# Designing a minibinder against an unannotated protein from Actinomycetes

Target sequence, possibly a single domain of the protein: MNTSSVAGLVGTPGISAYVASKWGIRGMTKSAAMDLGPDNIRVFSIHPGAIDTPMSPAGDREPKGQIISRWGKPQEVAKMMLFLVTDASFSTGSEFVIDGGFTAR

Starting binder: MEKEIRFNYEGKEVTIIAEKEEDHYTLSVFVKDLETGERVHPADVADELIAKLLEAVAAFDLDEDAIIEVVNEN

Predicted starting complex, target first:
Amino acid sequence: MNTSSVAGLVGTPGISAYVASKWGIRGMTKSAAMDLGPDNIRVFSIHPGAIDTPMSPAGDREPKGQIISRWGKPQEVAKMMLFLVTDASFSTGSEFVIDGGFTAR
Amino acid sequence: MEKEIRFNYEGKEVTIIAEKEEDHYTLSVFVKDLETGERVHPADVADELIAKLLEAVAAFDLDEDAIIEVVNEN
């Protein structure tokens, strides 16, 4: 399979709507940061991994494939949001991963 | 879906807007001084923000990607 212009991306292994949407979020973040920076607006993305939430409870499951061997807590995501909102004053257009090291491989 | 939380804290008005998209949510934060009407840095209300941020996104899954927009002072 090749680029998006051949056979369409629908049904193409290795590229999916899920993968494209993750790259799209990063692209939107950078584009918005460039567009909104002159208005004194900073823009970030946050990419959580396995978080123990009411909508996605951990239950008895153990997370797999991550360096920190536990589910993340909602408060850990919220603390990253708080830091980005309050103290990350020289950052914009950046992405921040909170996944226990799952994607560090 | 859109949620708005607006509250006053230590003479400042804080507005948090959370909006769900198909594959992420957007969180926007603005702070304004009630006496002057001017924008204020969100750090000035940090003590109250964490609980309100969680409240703003309570209807959203915190393991989804988020885009955060923060309005700086001035």

All structures and changes in binding described here were predicted, not measured.

## The binder's loop and strands

Trial 1 changed the binder from F to Y at position 30, L to F at position 62 and E to V at position 69. The substitutions boosted predicted affinity, and this design became the baseline. Loop residue L62 had touched the target's P74, whereas F62 reached across P48, I51, T53, P74, V77 and M81, a mostly nonpolar patch suited to an aromatic ring. The binder moved, and its last strand slipped by one residue: I67 and V69 took over the backbone hydrogen bonds to target I46 and F44. Position 30 stayed clear of the target. No single substitution could be credited.

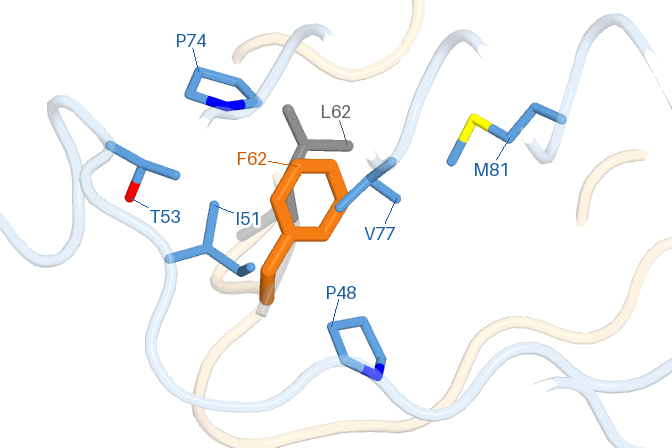
L to F at position 62 beside target P48, I51, T53, P74, V77 and M81, with the old side chain gray, the new orange and the target blue. Dashes in these pictures mark polar contacts in a single prediction; the discussion ignores those that don't recur across predictions.

Trial 2 combined L to D at position 53, D to Y at position 61 and N to Y at position 74. The predicted result was a large setback. Helix residue L53 had rested against the target's M81 and L82, a greasy surface ill suited to aspartate, and D53 left it. Neither tyrosine replaced the old hydrogen bonds to target S56 and D39, and the binder was displaced.

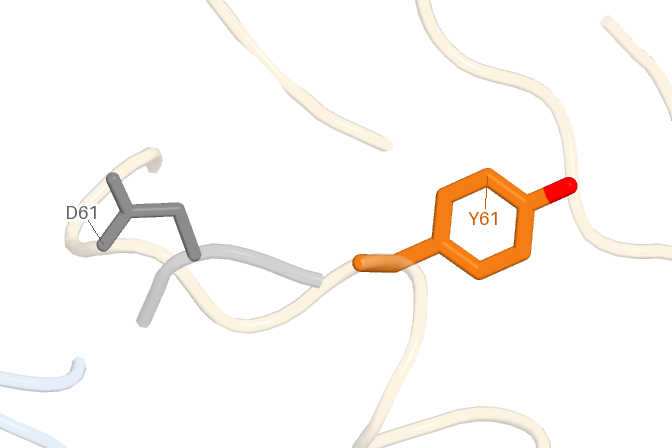
D to Y at position 61, with the old binder overlaid on the new pose and no target residue close enough to draw.

Trial 3 swapped Y to F at position 9, L to M at position 27 and I to V at position 67, leaving a weaker predicted binder. F9 lost the tyrosine's contact with target T86, while M27 kept the contact with M81. V67 only grazed the target, giving up the isoleucine's contact with M81 and its backbone bond to I46.

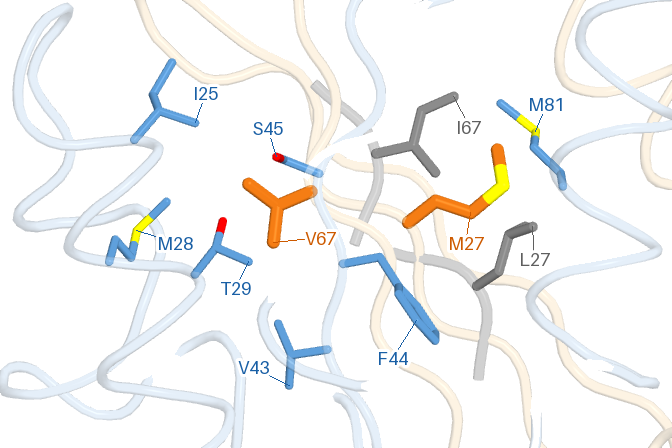
I to V at position 67 and L to M at position 27, with target I25, M28, T29, V43, F44, S45 and M81.

## The strand pairing and its flanks

Trial 4 introduced I to R at position 50, D to P at position 65 and I to L at position 68. The modelled interaction was strengthened, and this variant became the baseline. I68 had faced the target's I25, but L68 bonded to the backbone of F44 and nestled among F44, M81, L84 and V85. The binder had moved, restoring the original strand register. P65 lay against target I25 and H47, where aspartate had contributed little, while R50 kept only L82 of the isoleucine's partners. Better nonpolar burial along the strand plausibly outweighed that loss.

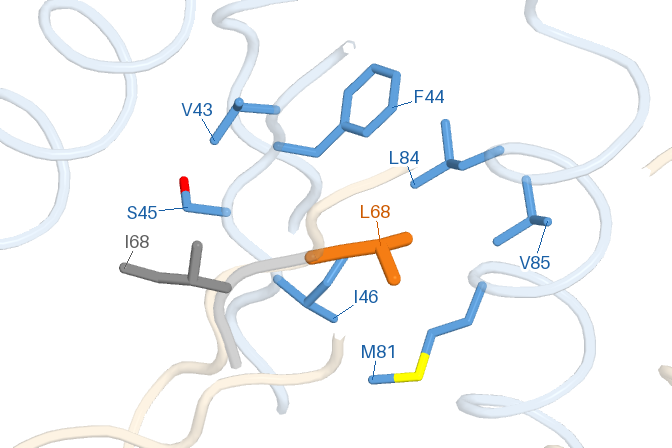
I to L at position 68, with target V43, F44, S45, I46, M81, L84 and V85.

In trial 5, with D to N at position 61, the design was predicted to bind about as well as the baseline, which was retained. D61 had leaned on target M55, and N61 merely brushed M55 and S56. Neither that contact nor the charge seemed to matter much.

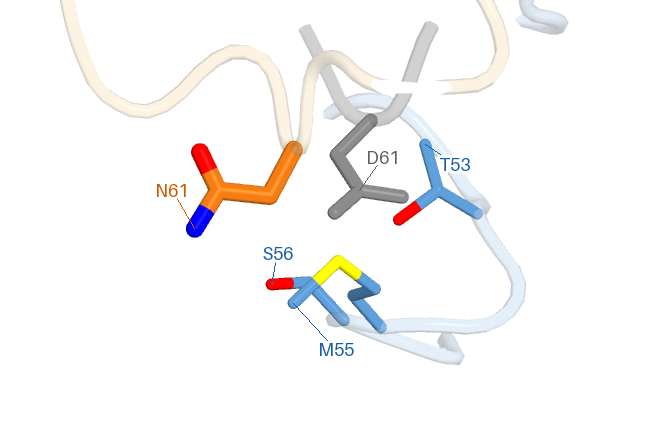
D to N at position 61, with target T53, M55 and S56.

In trial 6, L to W at position 68 severely compromised predicted affinity. The tryptophan abandoned the leucine's pocket and its backbone bond to target F44, turning up instead against M28, T29, A32, V43 and S45. A hydrogen bond to T29 did not compensate. The ring was probably too large for the pocket, forcing the binder to reposition.

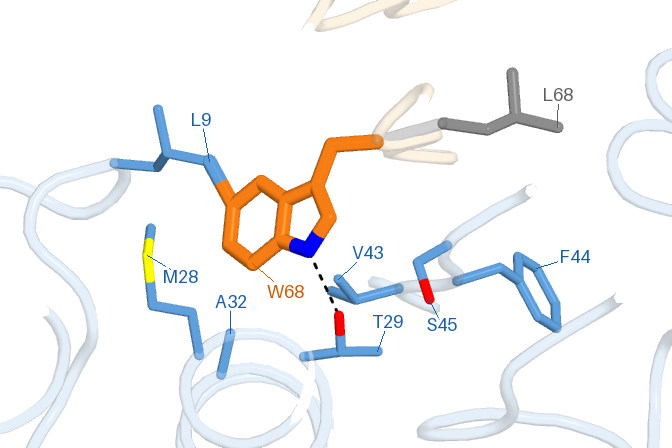
L to W at position 68, old binder overlaid on the new pose, with target L9, M28, T29, A32, V43, F44 and S45.

Trial 7, F to D at position 62, was a major predicted setback. The small, charged aspartate left the target patch from P48 to V77 and only skimmed S56. The binder shifted, and A66 lost its backbone bond to target I46. This lone substitution suggested that the ring anchored both the loop and the adjoining strand.

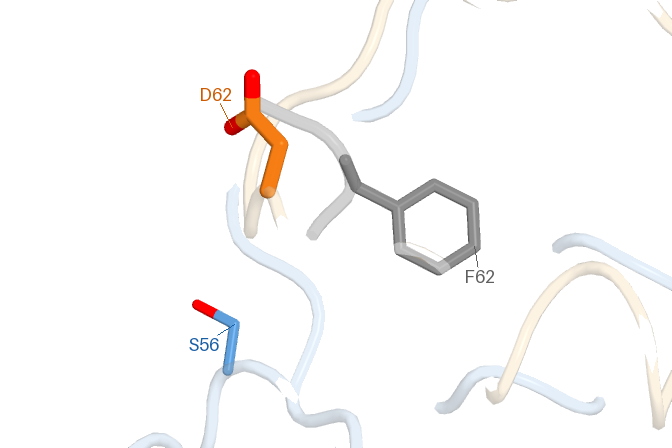
F to D at position 62, old binder overlaid on the new pose, with target S56.

Trial 8 swapped R to V at position 39 and left the binder weaker in the prediction. The loop arginine had hydrogen-bonded to the backbone of the target's D39. Valine, short and lacking a side-chain donor, made no lasting contact, which probably explained the loss.

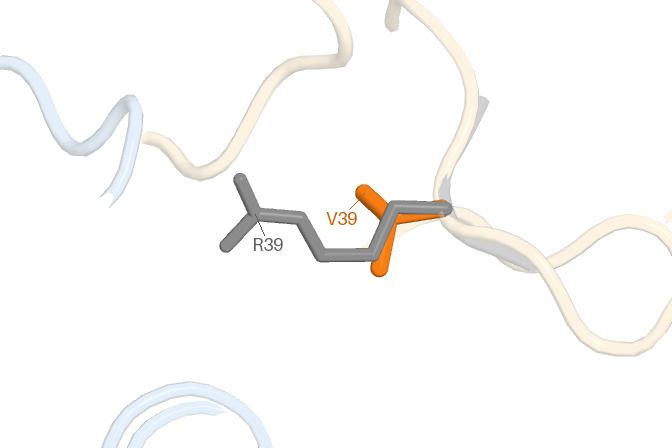
R to V at position 39, old binder overlaid on the new pose, with no target residue near enough to draw.

## Both faces of the last strand

Trial 9 made I to V at position 67 alone, and the modelled interaction was preserved. I67 had contacted target I25 and M28, which valine only grazed, so this face apparently tolerated a slightly smaller side chain. The baseline kept isoleucine. The result could not settle trial 3, whose baseline had a different strand register.

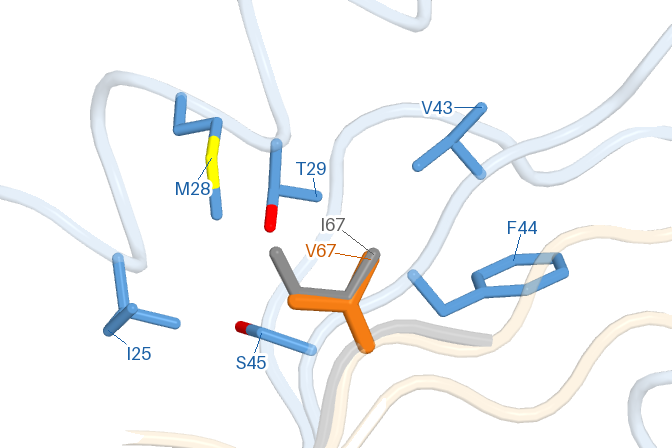
I to V at position 67, with target I25, M28, T29, V43, F44 and S45.

In trial 10, with R to Y at position 39, R to A at position 50 and F to L at position 62, predicted binding fell below the baseline. Y39 lost the hydrogen bond to target D39, while A50 still touched L82. L62 held target P48, I51 and T53 but fell short of P74 and V77. Either loss could have contributed.

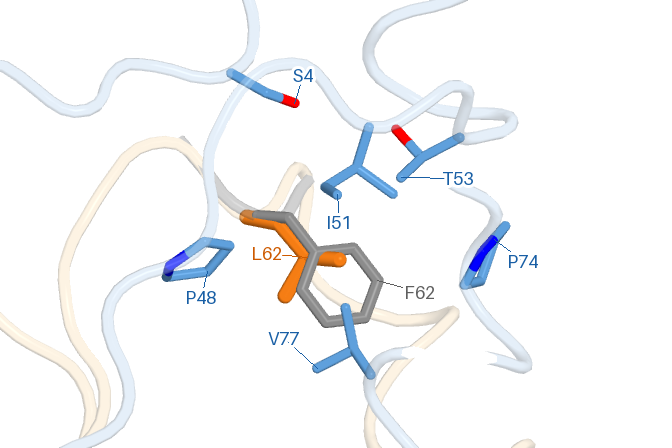
F to L at position 62, with target S4, P48, I51, T53, P74 and V77.

Trial 11, A to I at position 66, raised predicted affinity and gave a new baseline. The backbone bond to target I46 survived, and the larger side chain reached M81, whereas alanine had touched I46. It probably filled spare room on this nonpolar face. The binder's L53 also regained target M81, and its E64 formed a salt bridge with K22.

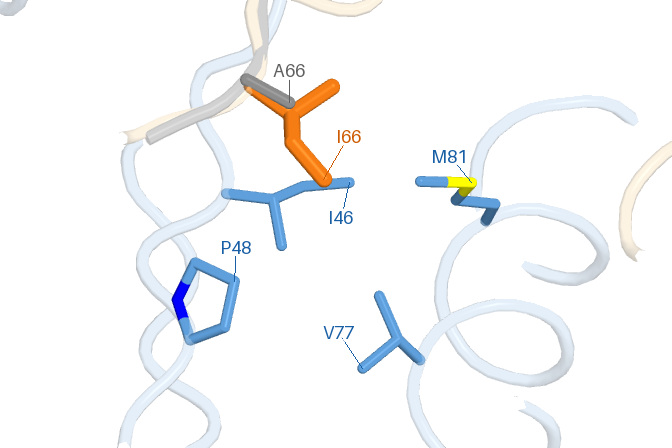
A to I at position 66, with target I46, P48, V77 and M81.

Trial 12 combined R to E at position 39, I to A at position 67 and E to S at position 73, for a predicted setback. Glutamate could not donate the hydrogen bond to target D39, alanine largely withdrew from I25 and M28, and S73 lost a backbone-mediated bond to N40. The salt bridge to target K22 also disappeared.

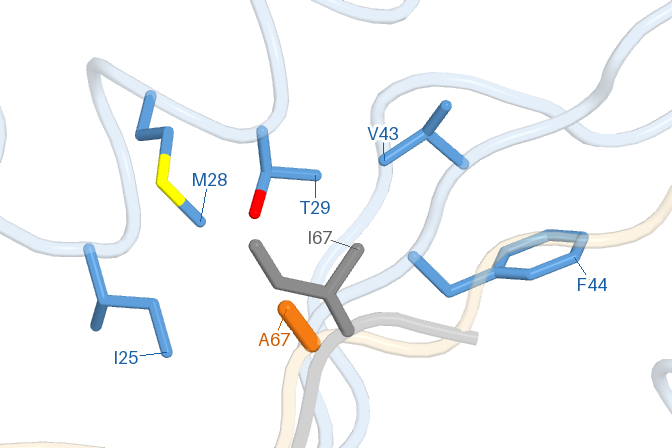
I to A at position 67, with target I25, M28, T29, V43 and F44.

Trial 13 swapped H to V at position 24, F to G at position 62 and I to M at position 67, and the binder was expected to be weaker. V24 loosened the histidine's contact with target I25, and M67 traded I25 for V43 while keeping M28. G62 bonded to target S56 through its backbone but had no side chain for the ring's patch, a likely cost even though binder V57 moved onto part of it.

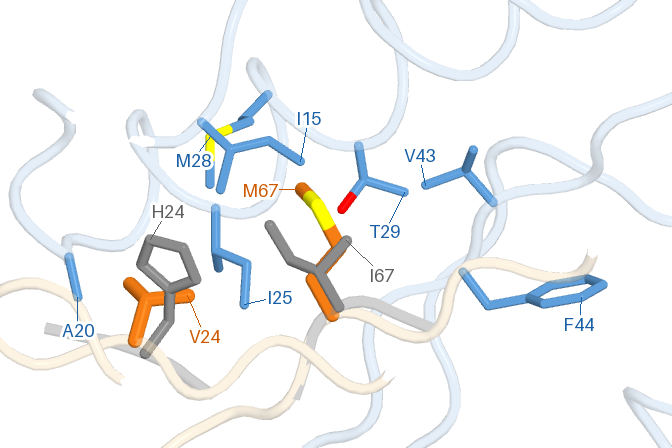
I to M at position 67 and H to V at position 24, with target I15, A20, I25, M28, T29, V43 and F44.

## The surface around target M81

Trial 14 made I to L at position 66, L to I at position 68 and V to F at position 70, and the modelled interaction was greatly weakened. All three positions lost their backbone bonds, to target I46, F44 and R42 respectively. Their side chains left the M81 and V85 face for I25, H47, L36 and V43. Hydrophobicity alone was evidently insufficient, and shape probably governed how the strand sat.

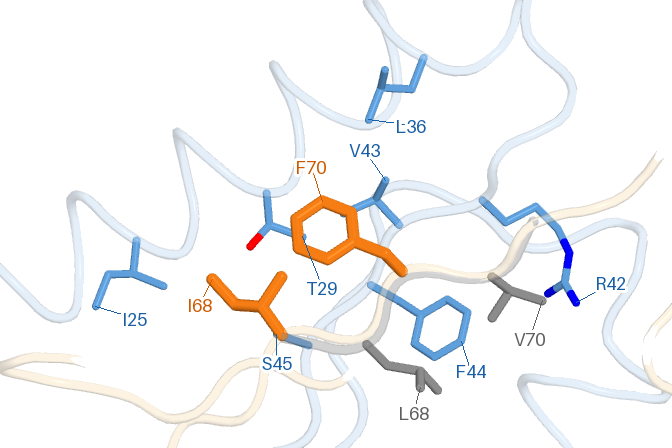
L to I at position 68 and V to F at position 70, with target I25, T29, L36, R42, V43, F44 and S45.

In trial 15, with D to Y at position 23, P to Y at position 65 and I to M at position 66, the design was predicted to bind less well than the baseline. Y23 gained contact with target A17 and S21, and Y65 kept the proline's partners. M66 kept its backbone bond but exchanged target M81 for I46 and P48, and F62 lost P74. Those losses, or the missing rigidity of proline, may have outweighed the gains.

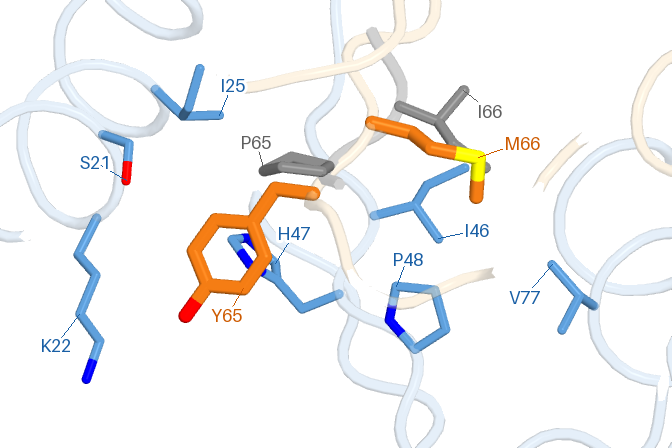
P to Y at position 65 and I to M at position 66, with target S21, K22, I25, I46, H47, P48 and V77.

Trial 16 brought F to L at position 62, L to V at position 68 and E to L at position 73, which sharply reduced predicted affinity. L62 again covered only part of the ring's patch, this time missing target P48. V68 kept its backbone bond but no longer reached the side chains of target F44, L84 and V85, while L73 retained the bond to N40. Underfilling two sites at once was a plausible cause.

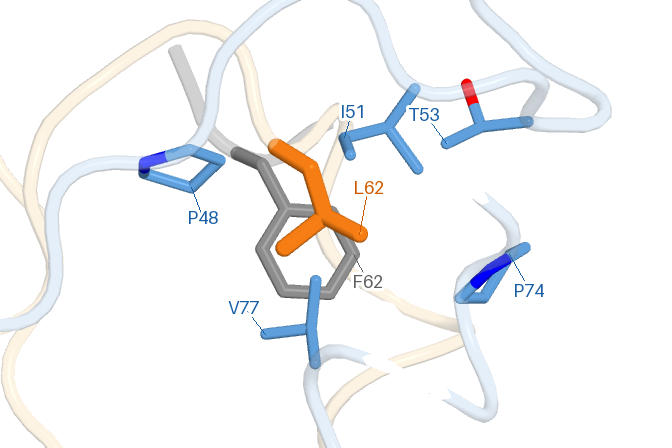
F to L at position 62, with target P48, I51, T53, P74 and V77.

Trial 17 combined L to R at position 27, R to Y at position 39 and L to K at position 53, and the prediction was a large setback. Both leucines had lain against target M81, with L53 also covering L82. R27 hardly reached M81 and K53 disengaged, as one would expect of charges on a nonpolar surface. Y39 again lacked the bond to target D39.

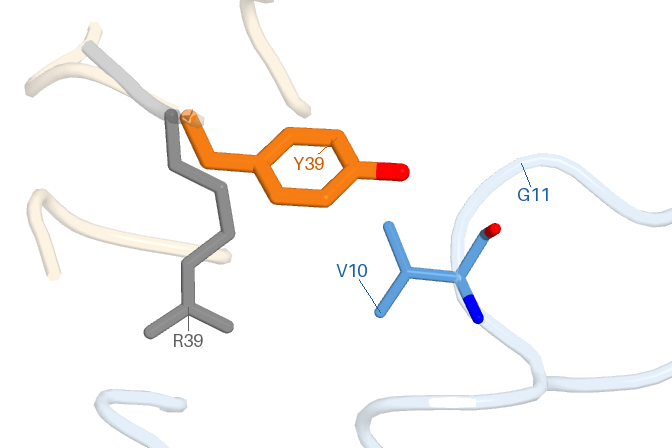
R to Y at position 39, old binder overlaid on the new pose, with target V10 and G11.

## What the target wants

The best design came from trial 11, carried the substitutions of trials 1, 4 and 11, and was predicted to bind far better than the start.

Final binder: MEKEIRFNYEGKEVTIIAEKEEDHYTLSVYVKDLETGERVHPADVADELRAKLLEAVAAFDFDEPIILVVVNEN

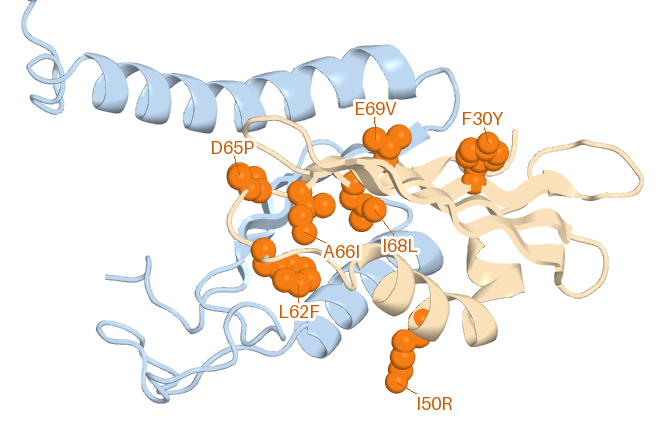
The whole final complex, with the target pale blue, the binder pale orange and side chains that differ from the start as orange spheres.

The predictions favored a binder strand paired along the target's sheet, with backbone bonds from positions 66, 68, 70 and 72 to target I46, F44, R42 and N40. Its side chains needed to be nonpolar and well fitted: isoleucine at 66 against target M81, and leucine at 68 in the pocket formed by F44, M81, L84 and V85. The best design also kept valine at 70. On the opposite face, position 67 accepted isoleucine or valine.

Around the strand, they favored phenylalanine at 62 over the target's P48, I51 and P74 patch, and a long hydrogen-bond donor, arginine, at 39. Leucines at 27 and 53 and proline at 65 also belonged to the best design, though none was tested alone. Position 61 tolerated aspartate or asparagine.

The clearest things to avoid were tryptophan at 68 and aspartate at 62. Combined substitutions also argued against charges facing target M81 and L82, smaller residues at 62 or 68, and changes that pulled the strand out of its pairing.